# A minibinder against a YdcF family protein

The target is a YdcF family protein from the Terrabacteria group.

Target sequence: MKVAVILGYRLNDDGTMAKRLVERLNLTLELIKELNPDRVILSGGVANPLAKVSEAQRMEEYLVAKGVNPASLIKEEQSLTTAQNARFSVPIAKALKADTIVVCSSIEHFTEYPYNIINYFRQEIGPDQITLMTYTKTTSTTRND

Starting binder sequence: QKHLVIPEMKTFRIGGSKIDLLKLGDDLYIYFNGKKVAILDVKSKSFKKRYKKTLKKLKKESQ

Co-folded model of the target and the binder:
Amino acid sequence: MKVAVILGYRLNDDGTMAKRLVERLNLTLELIKELNPDRVILSGGVANPLAKVSEAQRMEEYLVAKGVNPASLIKEEQSLTTAQNARFSVPIAKALKADTIVVCSSIEHFTEYPYNIINYFRQEIGPDQITLMTYTKTTSTTRND
Amino acid sequence: QKHLVIPEMKTFRIGGSKIDLLKLGDDLYIYFNGKKVAILDVKSKSFKKRYKKTLKKLKKESQ
Repeated sequence: MKVAVILGYRLNDDGTMAKRLVERLNLTLELIKELNPDRVILSGGVANPLAKVSEAQRMEEYLVAKGVNPASLIKEEQSLTTAQNARFSVPIAKALKADTIVVCSSIEHFTEYPYNIINYFRQEIGPDQITLMTYTKTTSTTRND
Repeated sequence: QKHLVIPEMKTFRIGGSKIDLLKLGDDLYIYFNGKKVAILDVKSKSFKKRYKKTLKKLKKESQ
């Protein structure tokens, strides 16, 4: 059982997706084509109250419009922070009896300290025998910028 | 697969300072007290030399 967790991003005040979130969803389409995960958790709640819609809802709409099977998608809509993305998504993956969790986000999100996504997910996995993998795209490798 | 990786992490201390290492594929990210201070290519011929030089610099800065 391979489960992907796609991290959301704060919506614009009008409820539309920011460019960064659209780019992340295009990366998600690559992930689905390449890995064919059994289920895909869309993780993100209503972090912007002006948007009045969850990040997960907008993410689902986008992926379905791009031809993703809606039966493969699960919305996690309680998260307001990256730590909560792990806290609320990992239990869903465990209930599905996942042996592998693939976390998808931008490289900047994975490497921005103290927002260490990998530590958050490892903490929620705990002693369980679940392989944690990351899915991210570097458009260029920068050595000393 | 370039996009799909098993992340590798290591944390240790040099003096009173915290060092975090994050390896994502061929890139090693080095943090000093939570601040990203280097990105090294682990497949570079000069990797070991640059890694040792970086740690020596951070050890000096922690004292």

All structures and outcomes here are computed, so each verdict rests on a modelled interface rather than an experiment.

## The binder's N-terminal loop and central strands

Trial 1 combines P7→F in the binder's N-terminal loop with Y31→F in strand 3. The variant's predicted affinity for the target decreases sharply. F7 keeps proline's contacts with target I118 and M133 but trades T134 for L132. F31 rests against target T111 but, lacking a hydroxyl, cannot hydrogen-bond to its backbone. Binder L4 and I6 also lose packing, although H3 gains contacts. A less rigid loop, the missing bond or both could be responsible.

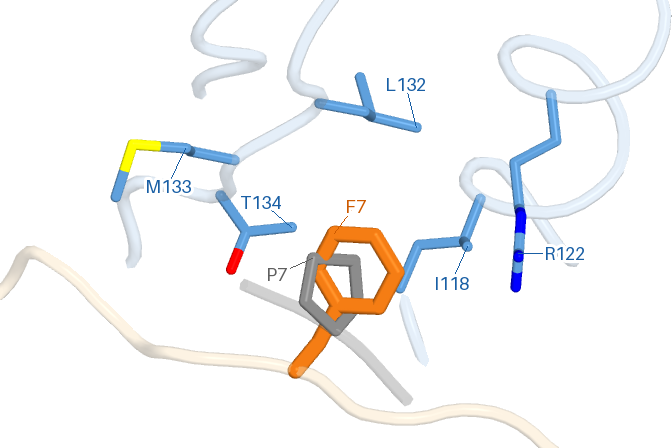
P7→F beside target I118, R122, L132, M133 and T134, with the old side chain gray, the new one orange and target residues blue. Each close-up shows one of several predicted models, with close polar atoms joined by dashes; the discussion ignores those that don't recur across predictions.

Trial 2, D20→L in strand 2, gives predicted affinity on a par with the parent, which is still the starting design. Neither aspartate nor leucine holds a steady contact with the target, so the added hydrophobic surface apparently goes unused.

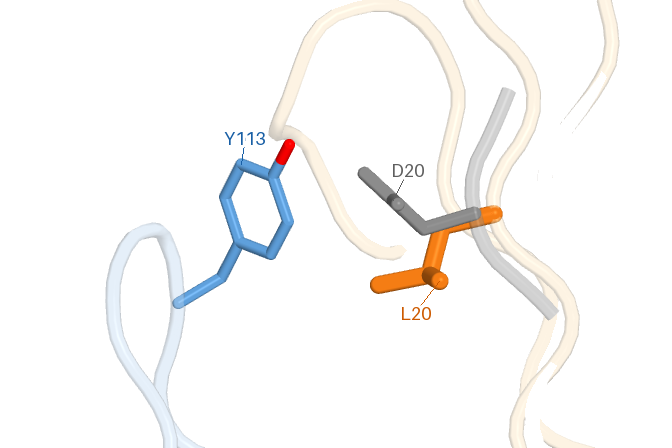
D20→L, shown with target Y113.

Trial 3 pairs L24→P in strand 2 with D26→E in the following loop. The variant is predicted to be a far weaker binder than the parent. L24 only grazes target I107, F110, T111, I118 and T134, and D26 has no stable partner. The variant cannot be placed reliably on the target, so its contacts are unknown. Proline lacks a backbone NH and may disrupt the strand, but the two substitutions are not separated.

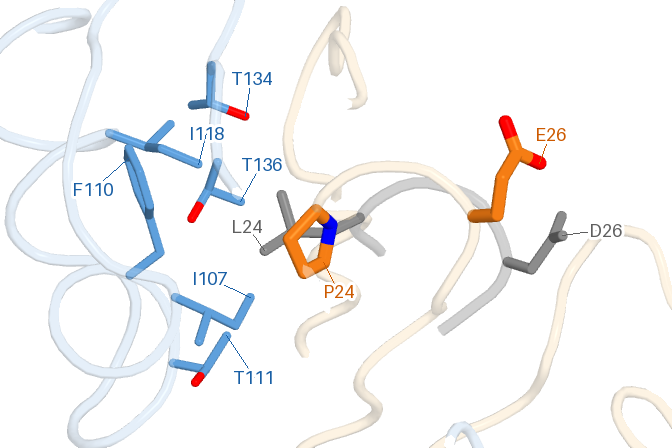
L24→P and D26→E, with target I107, F110, T111, I118, T134 and T136.

Trial 4 checks D27→S, in strand 3, in silico; it looks like a wash. The aspartate brushes target T141 and the serine makes no lasting contact, suggesting there is little to lose here in this parent.

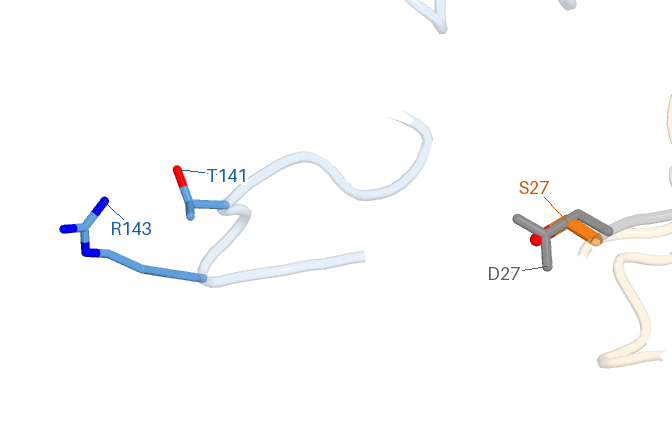
D27→S, with target T141 and R143.

Trial 5 makes I6→A in the N-terminal loop and D20→F in strand 2. Predicted binding afterwards is about unchanged. Alanine still reaches target M133, and F20 finds an aromatic partner in target Y113 where aspartate had none. Binder H3 adds contacts with target L27, E30 and T136. The extra contacts bring no clear benefit, and neither substitution is kept.

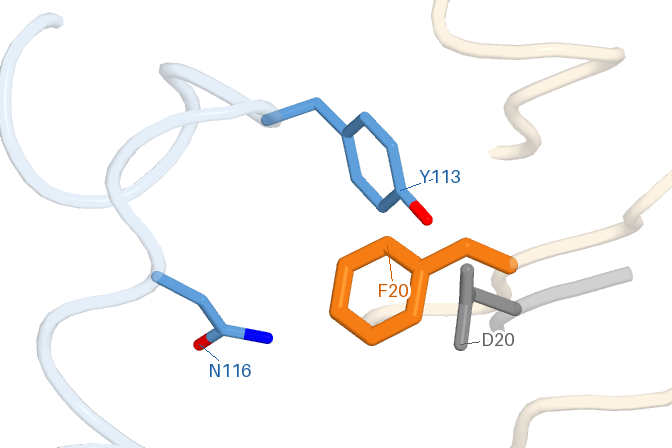
D20→F, with target Y113 and N116.

Trial 6 concerns H3→Y in the N-terminal loop together with K18→Y in strand 2: modelled binding worsens greatly. In the parent, H3 lies against target Y135, T136 and K137 and shares a backbone hydrogen bond with T136, while K18 has no regular target contact. The variant yields no trustworthy pose, so contacts cannot explain the loss or assign it to either tyrosine.

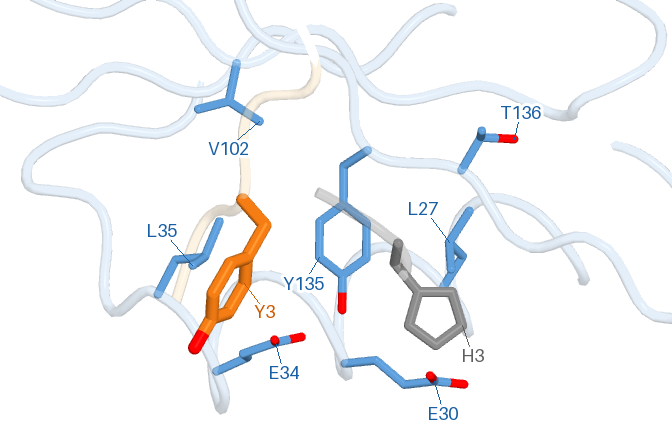
H3→Y, with the variant laid onto the parent's pose, beside target L27, E30, E34, L35, V102, Y135 and T136.

## Strands 1 and 4 and the target's C-terminal region

Trial 7 introduces M9→Q in strand 1 and I39→F in strand 4. The variant's computed affinity increases. Position 9 gives up packing against target I118 and N119 for glancing contact with N116, N119 and R122. Where I39 only skims target T142 and R143, F39 settles against T139 and S140, and binder D27 now meets target T138. The broad ring plausibly fits this region better, though this trial alone cannot divide the credit. The variant becomes the parent.

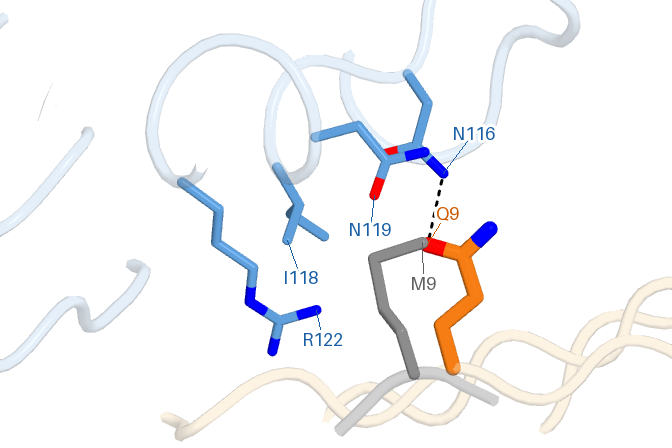
M9→Q, with target N116, I118, N119 and R122.

Trial 8, F39→R with D41→T, both in strand 4, gives a predicted affinity loss. R39 contacts target D145 instead of T139 and S140. T41 hydrogen-bonds to the backbone of target T141, replacing a faint contact with S140. Binder H3 and Q9 gain contacts, but D27 loses its hold on target T138 and T139, and V5 loses a hydrogen bond to target T134. The new interactions seem a poor exchange for the ring's packing, although either substitution may contribute.

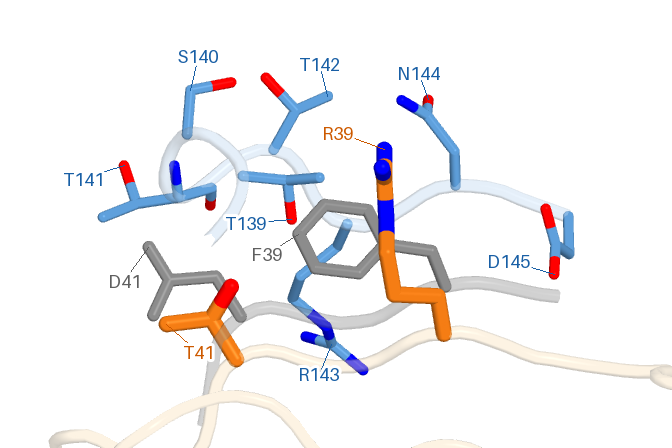
F39→R and D41→T, with target residues T139 through D145.

## The binder's loops

Trial 9 makes P7→N alone. As a variant of the parent, it is expected to bind more weakly. Proline sits against target I118 and T134, with a backbone hydrogen bond to R122. Asparagine keeps I118 and hydrogen-bonds to R122 and T134. However, binder V5 loses a bond to target T134, and binder I6 and L22 come away from target M133 and I118, respectively. Proline's ring probably holds the loop in a shape that serves its neighbours.

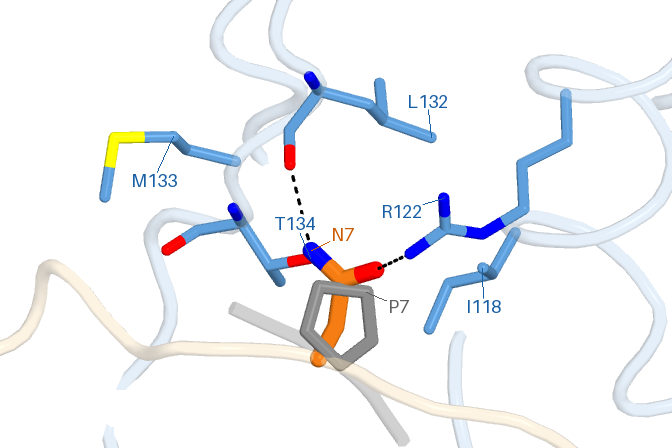
P7→N, with target I118, R122, L132, M133 and T134.

Trial 10 checks two loop substitutions, I6→L and D26→T; the prediction looks level with the parent. Leucine takes over isoleucine's contact with target M133, a like-for-like hydrophobic swap. T26 turns a marginal contact with target S140 into a hydrogen bond, which may be worth little if it merely replaces bonds to water.

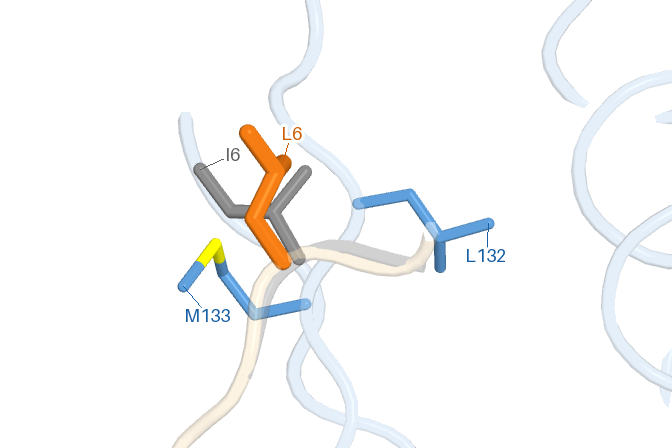
I6→L, with target L132 and M133.

In trial 11, modelled binding after H3→Y alone is essentially unchanged. Tyrosine keeps histidine's packing against target L27, Y135, T136 and K137, preserves the backbone bond with T136, and also reaches T141. Either ring appears to fit, and H3 stays. The loss in trial 6 may therefore stem from K18→Y or from the combination, with the caveat that the parents differ.

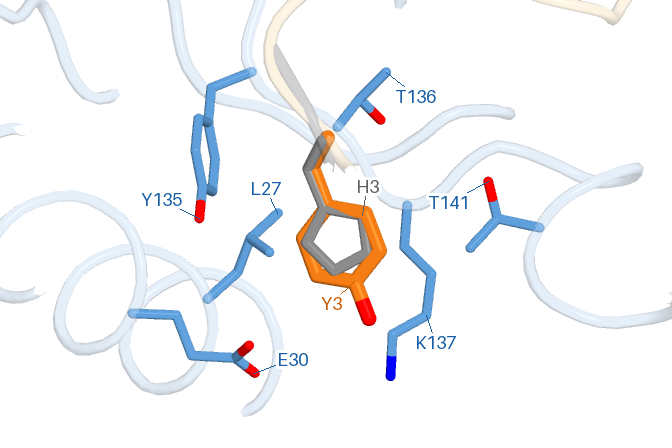
H3→Y, with target L27, E30, Y135, T136, K137 and T141.

## Along strand 4

Trial 12 concerns F39→V: predicted binding worsens. Valine gives up the packing against target T139 and S140 and only skirts T142, R143 and N144. Binder D27 also loses contacts with target T138, T139 and S140. This single substitution shows that the phenylalanine matters in the model. Isoleucine, arginine and valine all miss its contacts, suggesting that a large, flat side chain helps seat this stretch of the target against the binder.

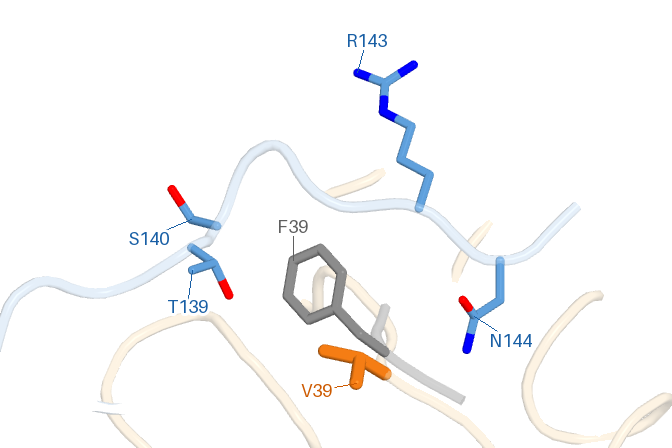
F39→V, with target T139, S140, R143 and N144.

Trial 13, K36→P, brings a large loss of predicted affinity. Lysine hydrogen-bonds to target T111, whereas proline finds no consistent partner. The effects spread: binder V5 loses a bond to target T134, and binder L22 and D27 lose packing against target I118 and T138, respectively. Besides removing a hydrogen bond, proline likely distorts strand 4 and shifts how the sheet meets the target.

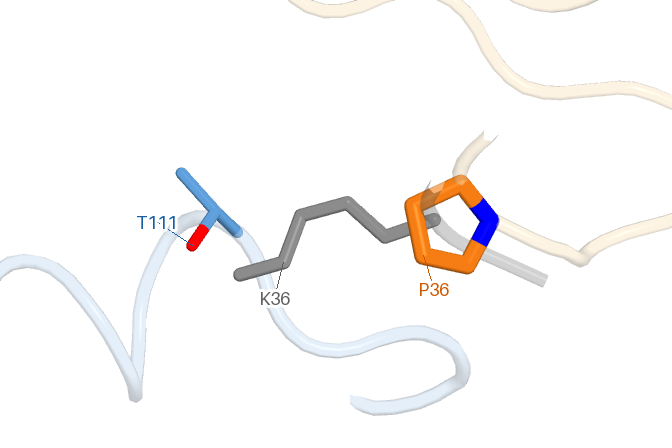
K36→P, with target T111.

## The N-terminal loop and strand 1

Trial 14 makes V5→F in the N-terminal loop. The variant's modelled affinity for the target increases. Valine engages the target through backbone hydrogen bonds to T134. Phenylalanine retains these and extends its ring onto target T138, while binder F39 gains contact with target R143. The benefit plausibly comes from adding side-chain packing at a position already anchored by its backbone. This variant is the new parent.

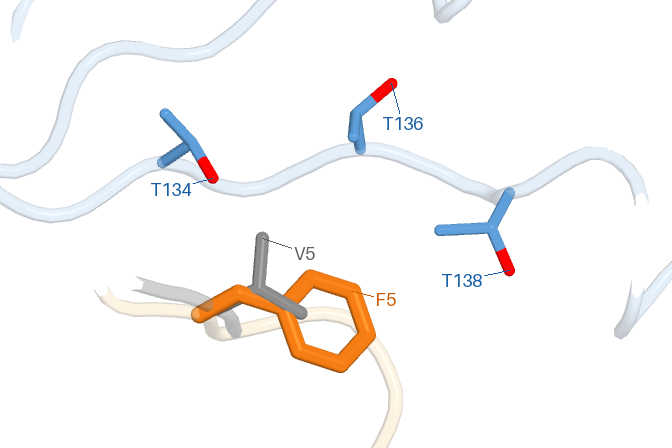
V5→F, with target T134, T136 and T138.

Trial 15, I6→Q at the next position, gives predicted parity. Glutamine lies against target M133 as isoleucine does, perhaps through its methylene groups. Alanine and leucine also make this contact, so it seems to demand no particular size or polarity.

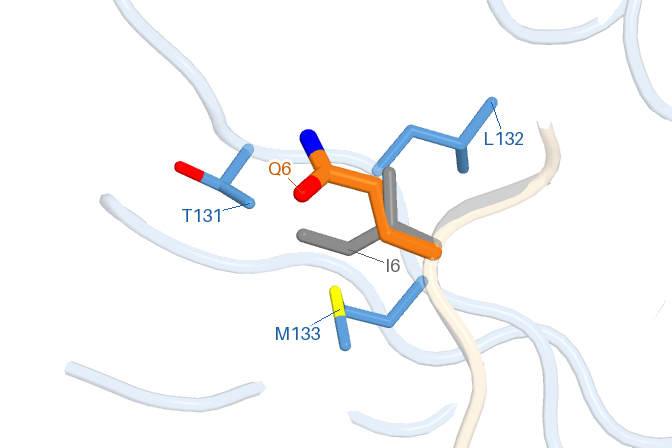
I6→Q, with target T131, L132 and M133.

Trial 16 combines Q9→M and T11→S in strand 1. The variant is computed to be about as effective a binder as the parent. In this parent, Q9 hydrogen-bonds to target N119 and R122; methionine instead packs against Y115 and I118. S11 adds a hydrogen bond to target Y115 where T11 has no steady contact. Polar and nonpolar contacts may trade evenly here, which hints that I39→F drives the gain in trial 7, although T11→S clouds the comparison.

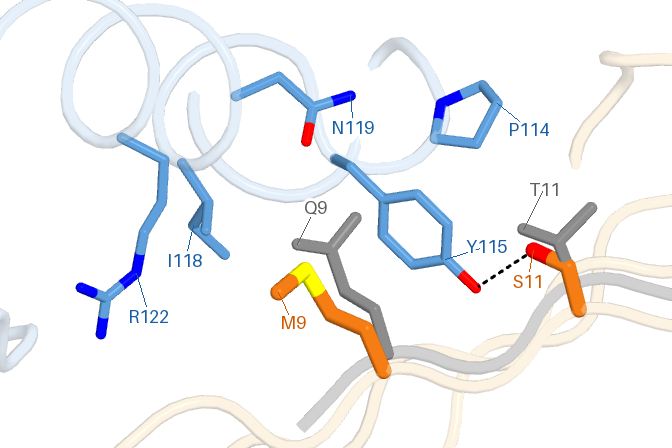
Q9→M and T11→S, with target P114, Y115, I118, N119 and R122.

Trial 17 checks F5→Y in silico; it looks like a draw. Tyrosine reproduces both the backbone bonds to target T134 and the packing against T138. Its hydroxyl gains no partner, suggesting that the ring is the useful feature. The parent keeps F5.

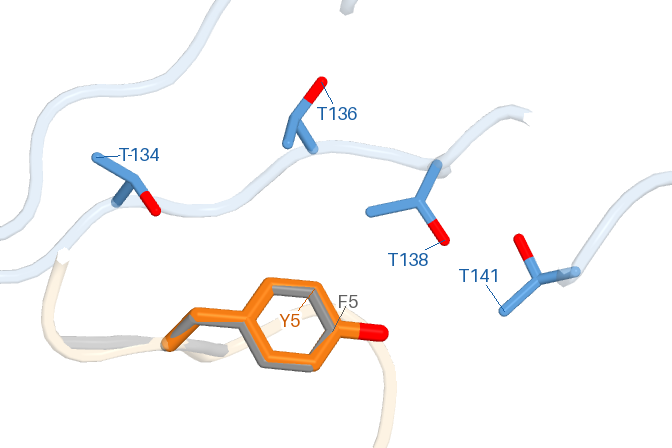
F5→Y, with target T134, T136, T138 and T141.

## The binder's helix

Trial 18 concerns Y51→L in the helix: predicted binding holds. Neither residue makes a sustained contact with the target, which probably explains the indifference. The substitution is not carried forward.

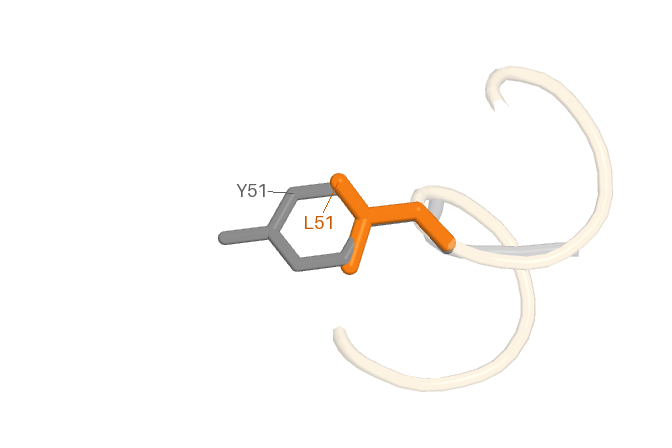
Y51→L, with no target residue close enough to be drawn.

## The whole interface

The best design is the trial 14 variant, carrying V5→F, M9→Q and I39→F. It is predicted to bind far better than the starting design, and its interface is modelled with confidence.

Final binder sequence: QKHLFIPEQKTFRIGGSKIDLLKLGDDLYIYFNGKKVAFLDVKSKSFKKRYKKTLKKLKKESQ

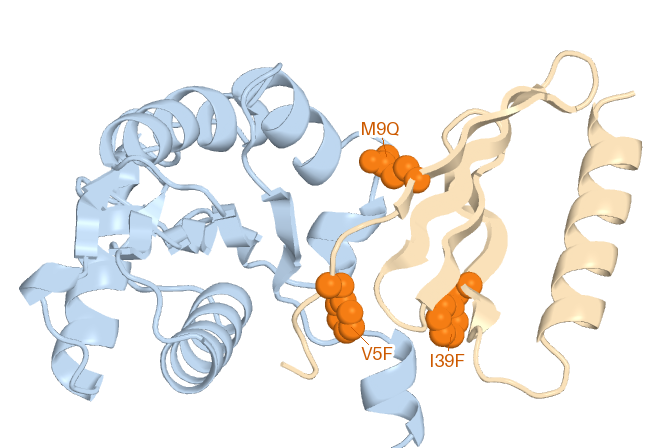
The final complex, with the target pale blue, the binder pale orange and the side chains that differ from the start as orange spheres.

The predictions favor a binder whose N-terminal loop runs along target M133 to K137, with backbone hydrogen bonds from binder positions 3 and 5 to target T136 and T134. Histidine or tyrosine serves at position 3, and phenylalanine or tyrosine at position 5 adds packing against target T138. Proline is the preferred residue of those tried at position 7, against target I118. Binder L4 occupies a hydrophobic patch of target L35, V102, M133 and Y135, though no trial varies it.

On the binder's sheet, the predictions favor phenylalanine at position 39, against target T139, S140 and R143, with binder D27 engaging the same stretch. They also favor designs that retain the hydrogen-bond donors Y31 and K36 facing target T111, although neither bond is tested apart from other changes. Binder L22 and Y29, both unvaried, supply packing against target I118 and I107, respectively. Binder positions 6, 9, 20 and 51 appear tolerant of the alternatives tried.

The changes to avoid, on this computed evidence, are proline within strands 2 or 4, replacement of P7, and a small or charged residue at position 39; K18→Y remains suspect. An extra hydrogen bond or contact often leaves predicted binding where it was. Both predicted gains come in variants that place an aromatic ring against target T138 to S140.